# Mutating a nanobody against a bacterial sulfur carrier

The target was the sulfur carrier subunit of bacterial molybdopterin synthase: MRVTVKLFATFRDGRFKVEEWDLPEESRLMDVLQPLNIKPKEVAICLVNGRNVNEQHVLKDGDTIALFPPVGGG

The starting binder was a 118-residue nanobody: EVQLVESGGGLVQAGGSLRLSCAASGFDISNGYMGWYRQAPGKQRVVVASIFNGDRTAYPDSVKGRFTISRDNAKNTVYLQMNSLKPEDTAVYYCAKGRSGTPAPYHWGQGTQVTVSS

Folding the sequences together gives this model.
Amino acid sequence: MRVTVKLFATFRDGRFKVEEWDLPEESRLMDVLQPLNIKPKEVAICLVNGRNVNEQHVLKDGDTIALFPPVGGG
Amino acid sequence: EVQLVESGGGLVQAGGSLRLSCAASGFDISNGYMGWYRQAPGKQRVVVASIFNGDRTAYPDSVKGRFTISRDNAKNTVYLQMNSLKPEDTAVYYCAKGRSGTPAPYHWGQGTQVTVSS
């Protein structure tokens, strides 16, 4: 399945702003965090299609994931 | 220049095993994302094995426990060990390189045909 991963603020440093990823079917949000080397506790806001989710959320084909760190990277 | 060449495909009976190879050139496979994908007739290309930085792996449930991705850095080659093959595994198998350590593929091989007979 294909998903869009959007990173914000300091999560972009050394990474990217937006990428399209190919993930196995039944992948979870944690499977997005692992390749980024981001621990769940480092994420202040996690959105899938504009809705808050946790790291155990099961993703679907076409989903858009947005990850925000805690405020203070200004 | 980046090149990926798959090999090791062929005809195999159901229940059998096959090992695919992806010889890489133009970059070092030891770091970053590499993936195996397959495309069955009339279907979309889908990922069946992923290997990330630190040699972490991921698989869809349909092949988990049967397929194993690995890499041999000395040979700059990625492998897909396929066990307990089923007719539904029949497809063209592609090796892919992603950007950095993410499963965002942007280079592909030519593919190798795997046919599993009942």
């Amino acid at each position: 399945m294909r998903v869009t991963v959007k990173l914000f603020a300091t999560f972009r440093d050394g990474r990217f702003k937006v990428e399209e990823w190919d993930l196995p079917e039944e992948s979870r949000l944690m499977d997005v965090l692992q390749p980024l080397n981001i621990k769940p506790k480092e994420v202040a806001i996690c959105l899938v299609n504009g809705r808050n989710v946790n790291e155990q959320h099961v993703l679907k084909d076409g989903d858009t994931i947005a990850l925000f760190p805690p405020v203070g990277g200004g | 220049e980046v090149q990926l060449v798959e090999s090791g495909g062929g005809l195999v009976q159901a229940g059998g095993s096959l090992r695919l190879s992806c010889a890489a050139s133009g970059f070092d496979i030891s770091n970053g994302y590499m993936g195996w994908y397959r495309q069955a007739p009339g279907k979309q290309r889908v990922v069946v094995a992923s290997i990330f930085n630190g040699d972490r792996t991921a698989y869809p449930d349909s092949v988990k426990g049967r397929f194993t991705i690995s890499r041999d850095n000395a040979k700059n080659t990625v492998y897909l060990q396929m066990n307990s093959l089923k007719p539904e595994d029949t497809a063209v198998y592609y090796c892919a390189k992603g950007r950095s350590g993410t499963p965002a593929p942007y280079h592909w091989g030519q593919g190798t045909q795997v046919t599993v007979s009942s």

Every structure and binding outcome here was computed, and none was measured in a laboratory. Residues are numbered sequentially along each chain, without an antibody numbering scheme.

The site comprised a target strand running from E19 to L23, the following loop at P24, and a helix containing P35. From the binder's framework, Y37 hydrogen-bonded to target D22, V47 lay against target L23 and P24, and P60 also met P24. In the CDR2 loop, F52 rested on target P35, while the CDR3 loop followed the strand with T102, P103 and P105.

Each design was made from the best one so far, called the baseline.

## Design 1: T102S/P103Y

T102S/P103Y was predicted to make the nanobody bind far worse. T102 had hydrogen-bonded to target E19 and leaned on W21, while P103 had nestled against target W21 and P35 and shared a backbone hydrogen bond with D22. The variant could not be placed reliably. Tyrosine may have been too bulky where the backbones met.

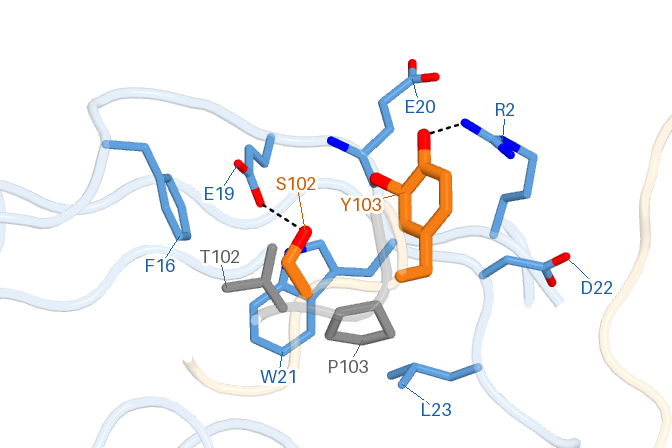
T102S/P103Y near target E19, W21 and D22, with old side chains gray, new ones orange and target residues blue. Throughout, dashed lines are the polar contacts of just the one model drawn; the text goes by what most predictions agree on, which may be fewer bonds.

## Design 2: A58G/Y59F

The modelled interaction between the target and the A58G/Y59F variant suffered badly. Both CDR2 residues had only grazed target P24, and no dependable complex emerged afterward. Such light contacts did not explain why removing a methyl and a hydroxyl cost so much.

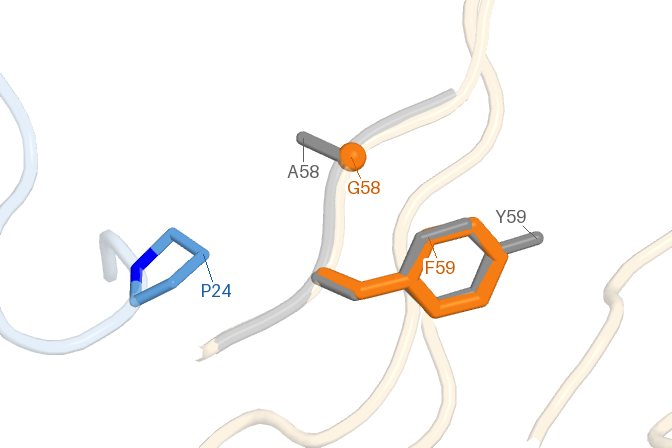
A58G/Y59F overlaid on the baseline pose, beside target P24.

## Design 3: F52D/G101A

With F52D/G101A, the computed outcome was a steep decline. F52 had covered target P35, which G101 just brushed, and the variant's position was uncertain. A small, charged aspartate was plausibly a poor partner for the nonpolar proline ring, though losing the flexible glycine could also have mattered.

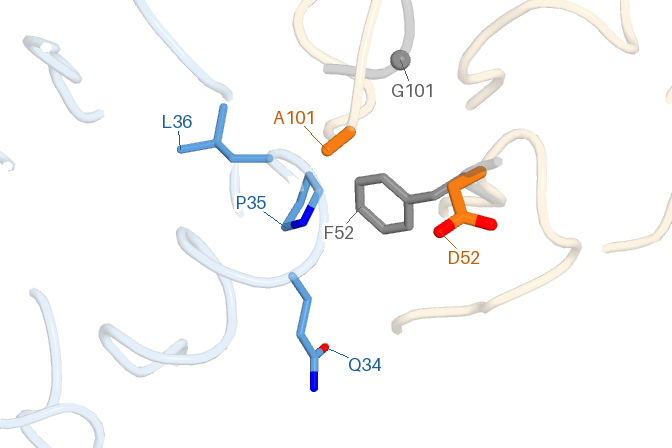
F52D/G101A overlaid on the baseline pose, with target Q34, P35 and L36.

## Design 4: R56N/Y59M

R56N/Y59M was a predicted regression from the baseline. In CDR2, R56 had made only glancing contact with target Q34, as had Y59 with target P24. Without a trustworthy model of the new complex, the cause remained unclear.

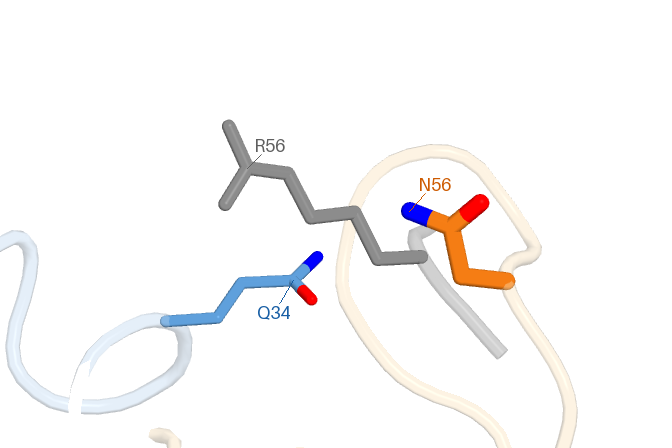
R56N beside target Q34.

## Design 5: R99G/T102R

R99G/T102R left the binder's predicted grip about as it was. R102 replaced threonine's hydrogen bond to target E19 with a salt bridge, kept the W21 contact and reached F16. G99 gave up a faint contact with target E19.

Elsewhere, binder R56 paired with target D31, A58 met target P24 and A104 met target E19, but P105 left target D22. The added contacts brought no clear advantage, and the starting design remained the baseline.

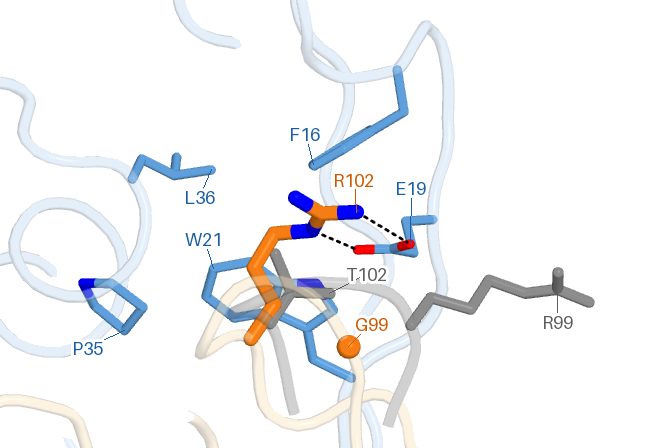
R99G/T102R with target F16, E19 and W21.

## Design 6: A58V/P103A/A104V

A58V/P103A/A104V made little difference to predicted binding. The pose shifted, and the valines reached further than the alanines had: V58 to target P24, D31 and P35, and V104 to target R2, E20 and W21. A103 lost target P35 but kept W21 and the backbone bond to D22, adding another to E20.

Binder F52 and R56 gained contacts, while T102 lost target E19 and W21, and V47 lost target L23. The mutations were not kept, but they suggested that another small residue could stand in for P103.

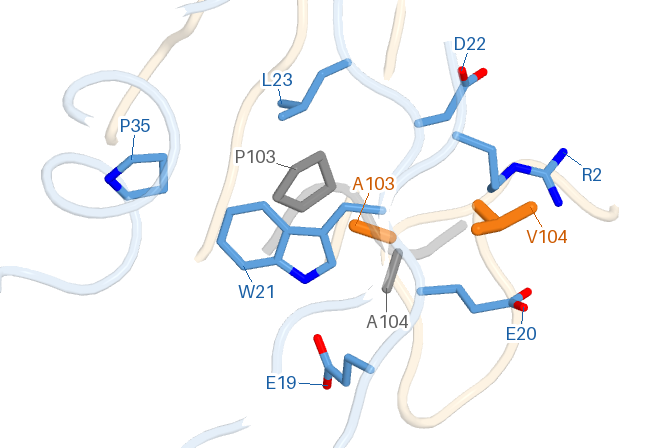
P103A/A104V with target R2, E20, W21 and D22.

## Design 7: R56T/P105R

The predicted interaction suffered greatly with R56T/P105R. R56 had skimmed target Q34, and P105 had sat against target D22. Arginine might seem a natural partner for that aspartate, yet no reliable binding arrangement emerged. One possibility was that proline's rigidity had helped shape CDR3.

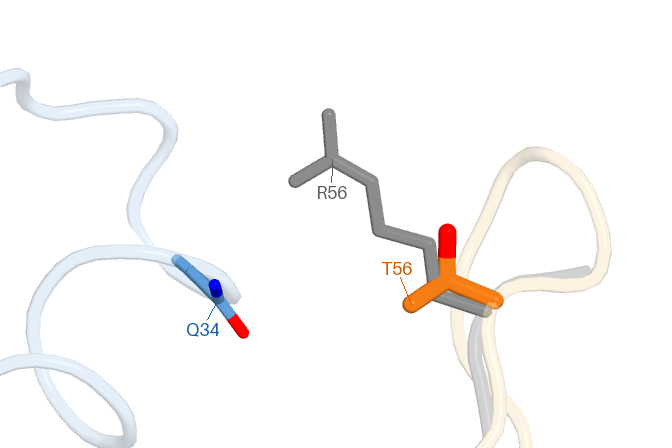
R56T overlaid on the baseline pose, near target Q34.

## Design 8: T102L/P103F/A104V

T102L/P103F/A104V brought a sharp decline in computed binding, and the new contacts could not be established. Leucine lacked the hydroxyl that T102 had offered target E19, and phenylalanine may have crowded P103's place beside target W21 and D22. A104V, at a position only lightly touching the strand, had been tolerated in design 6 and seemed a less likely cause.

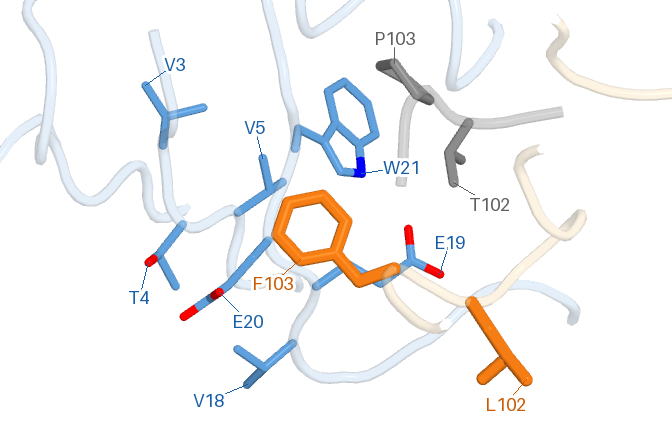
T102L/P103F overlaid on the baseline pose, with target E19, E20 and W21.

## Design 9: F52Y/R56Y/G101P

F52Y/R56Y/G101P was a predicted improvement and became the new baseline. Where R56 had hardly reached target Q34, Y56 lay against it and hydrogen-bonded to D31. Tyrosine appeared to suit this helix, offering a flat ring for packing and a hydroxyl for the carboxylate.

Y52 still rested on target P35, and P101, like the glycine before it, scarcely touched that residue. Position 56 showed the clearest change, although its contribution was not isolated.

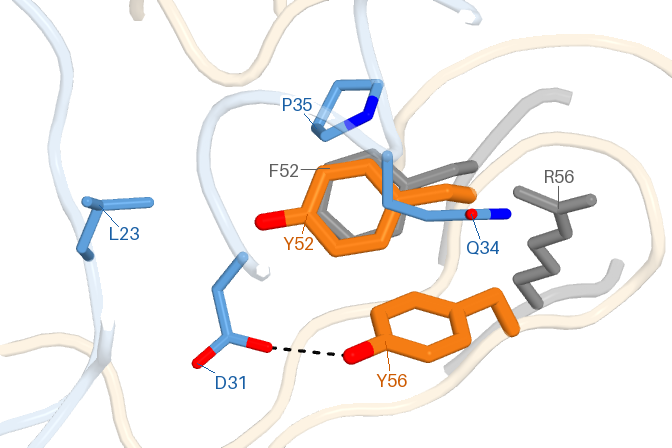
F52Y/R56Y with target D31, Q34 and P35.

## Design 10: T102S/P103L

T102S/P103L greatly loosened the modelled grip. T102 had held target E19 and P103 had bonded to the backbone of target D22, with both against W21, but the variant found no convincing placement. Since serine retained a hydroxyl, suspicion fell on the larger leucine.

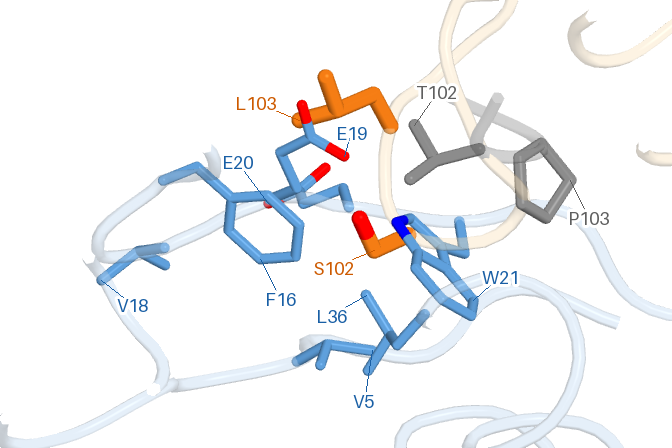
T102S/P103L overlaid on the baseline pose, near target E19, E20 and W21.

## Design 11: G54N/T102S

G54N/T102S was predicted to make the nanobody bind better, and both mutations were carried forward. G54 had made no lasting contact, whereas N54, with its polar amide, hydrogen-bonded to target N37 and the backbone of Q34. Binder Y56 also settled against target D31 and P35, although P103 lost target P35 and P105 lost target D22.

S102 preserved threonine's contacts with target E19 and W21. That strengthened the case that P103L had been the problem in design 10.

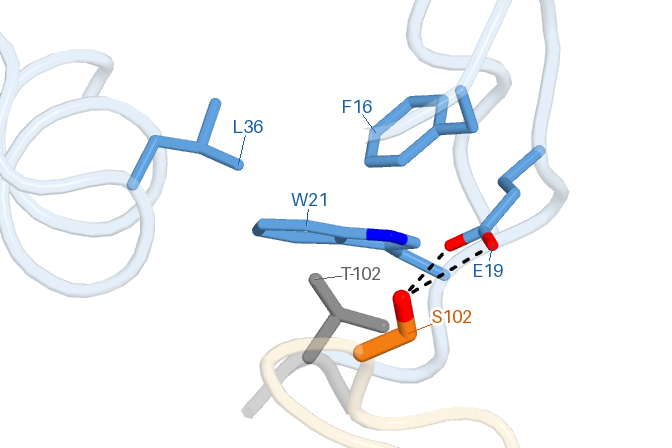
T102S with target F16, E19 and W21.

## Design 12: P101A/S102L/P103L

The computed interaction with the P101A/S102L/P103L variant suffered heavily, leaving its pose unresolved. P101 had only skirted target P35 and L36. The likelier trouble lay along the strand, where L102 could not supply serine's hydrogen bond to target E19 and L103 added bulk beside target W21 and D22.

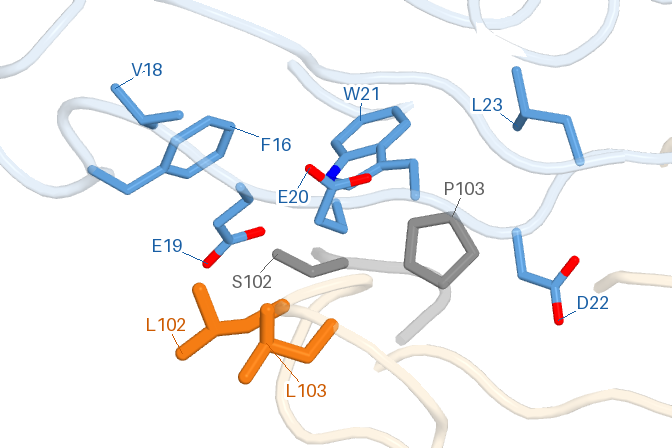
S102L/P103L overlaid on the baseline pose, with target E19, W21 and D22.

## Design 13: S100G/A104R

For S100G/A104R, the predicted outcome was an improvement, and the pair joined the baseline. A104 had just brushed target E20. R104 stretched along target E19, E20 and W21 and formed a salt bridge with E19, its length and positive charge apparently suiting the acidic strand. Position 100 made no stable contact before or after, though glycine could have helped the loop adjust.

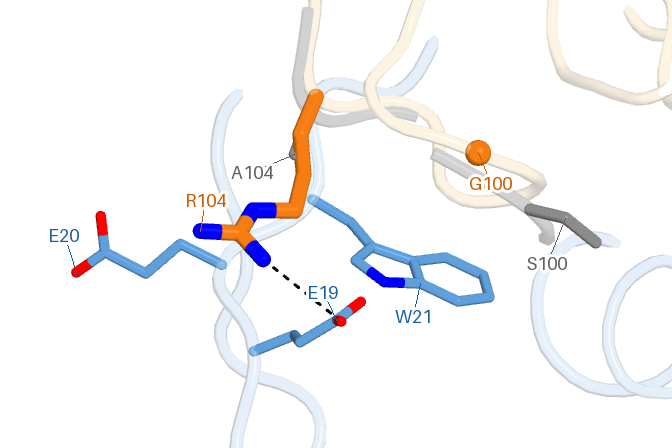
S100G/A104R with target E19, E20 and W21.

## Design 14: Y52F/Y59L

Y52F/Y59L came out roughly level with the baseline in predicted binding and was not kept. F52 covered target P35 as tyrosine had, suggesting that the ring mattered more than its hydroxyl. L59 stayed at the fringe of target P24. Binder A58 and P105 gained contacts with target P24 and D22 respectively, while P60 lost target E25 and R104 lost its packing against target E19 and W21.

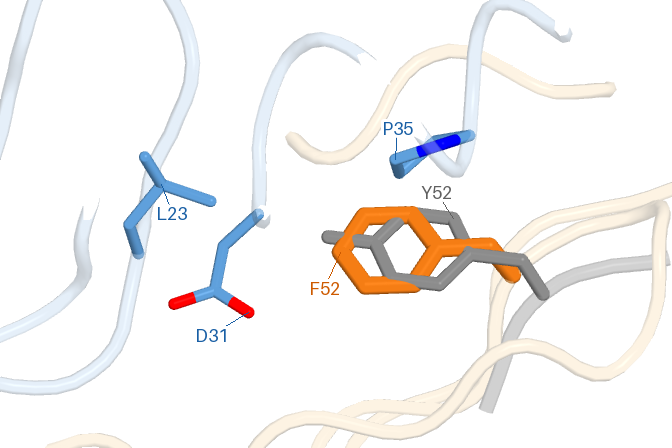
Y52F with target L23, D31 and P35.

## Design 15: S102G/P103Y/R104I

S102G/P103Y/R104I left the predicted grip far looser. G102 lost the hydrogen bond to target E19, and I104 lost the salt bridge, lying against target R2 and E20 instead. Y103 only skimmed the strand, without proline's backbone bond to target D22. This fitted the idea that bulk at 103 held the backbones apart, though all three mutations removed polar contacts.

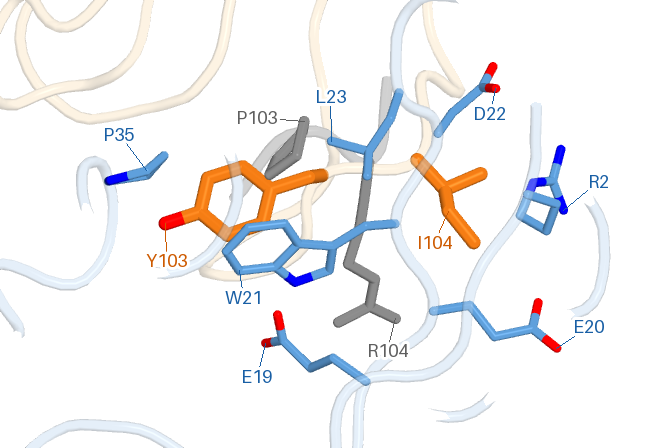
P103Y/R104I with target R2, E19, E20, W21 and D22.

## Design 16: A58M/R104K

A58M/R104K was predicted to make the nanobody bind far worse. M58 pressed against target L23, P24 and D31, where alanine had made little contact. K104 kept the salt bridge to target E19 but lost arginine's contacts with E20 and W21. Binder Y56 also lost target P35, and P60 lost target E25. Methionine may have displaced its neighbors, or lysine may have been a poor substitute for arginine's broad, flat tip.

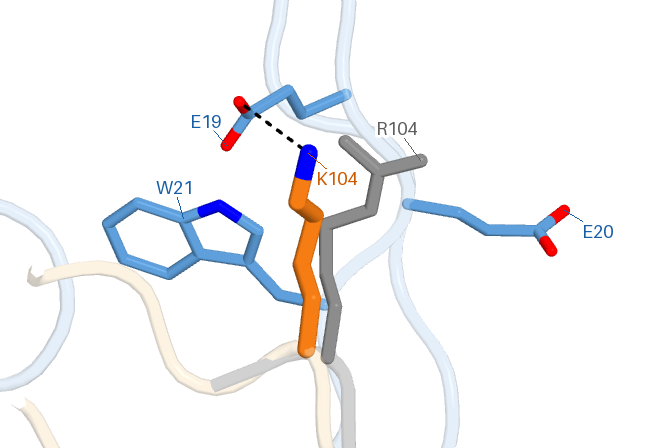
R104K with target E19, E20 and W21.

## Design 17: D55G/Y106A

The modelled interaction benefited from D55G/Y106A, and both mutations were kept. Neither position 55 in CDR2 nor 106 in CDR3 touched the target consistently, before or after, so contacts did not explain the gain. An indirect effect on loop shape was possible.

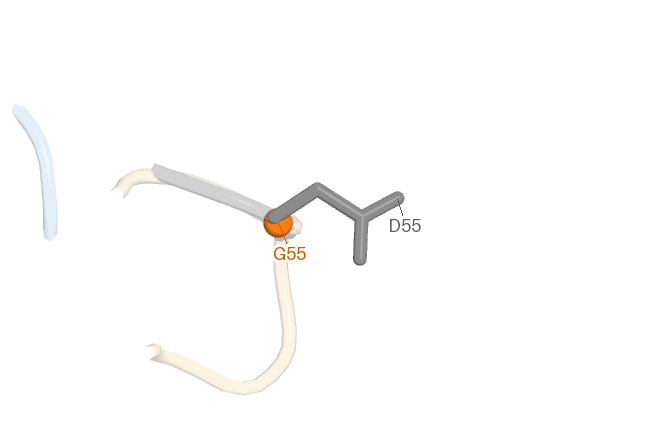
D55G, with no target residue close enough to be drawn.

## The final design

Design 17 was the best overall, with far better predicted binding than the start: EVQLVESGGGLVQAGGSLRLSCAASGFDISNGYMGWYRQAPGKQRVVVASIYNNGYTAYPDSVKGRFTISRDNAKNTVYLQMNSLKPEDTAVYYCAKGRGPSPRPAHWGQGTQVTVSS

It carried F52Y/G54N/D55G/R56Y/S100G/G101P/T102S/A104R/Y106A, and its interface was modelled with confidence.

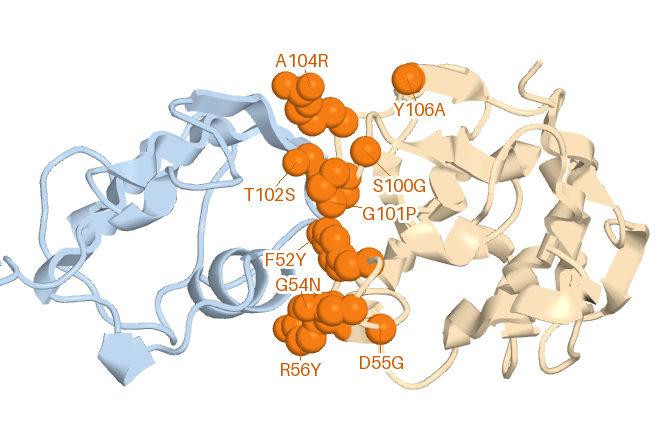
The final complex, with the target pale blue, the binder pale orange and side chains that differ from the start as orange spheres.

## What this target wants from a binder

Along the target strand, the predictions favored a polar partner for E19 at binder position 102, a small residue at 103 that preserved the backbone bond to target D22, and arginine at 104 against target E19 and W21. Around the helix, they favored an aromatic ring at binder position 52 over target P35, asparagine at 54 for target Q34 and N37, and tyrosine at 56 for target D31.

Framework residues Y37, V47 and P60 covered target D22 through E25, and binder D61 sat close to the like-charged target E26. None was mutated, so their preferences remained untested.

The clearest thing to avoid was bulk at binder position 103: every design with leucine, phenylalanine or tyrosine there was predicted to bind far worse. Designs with aspartate at 52, glycine or methionine at 58, isoleucine or lysine at 104, or arginine at 105 also fared poorly. Because mutations always came in groups, each of these preferences remains an inference.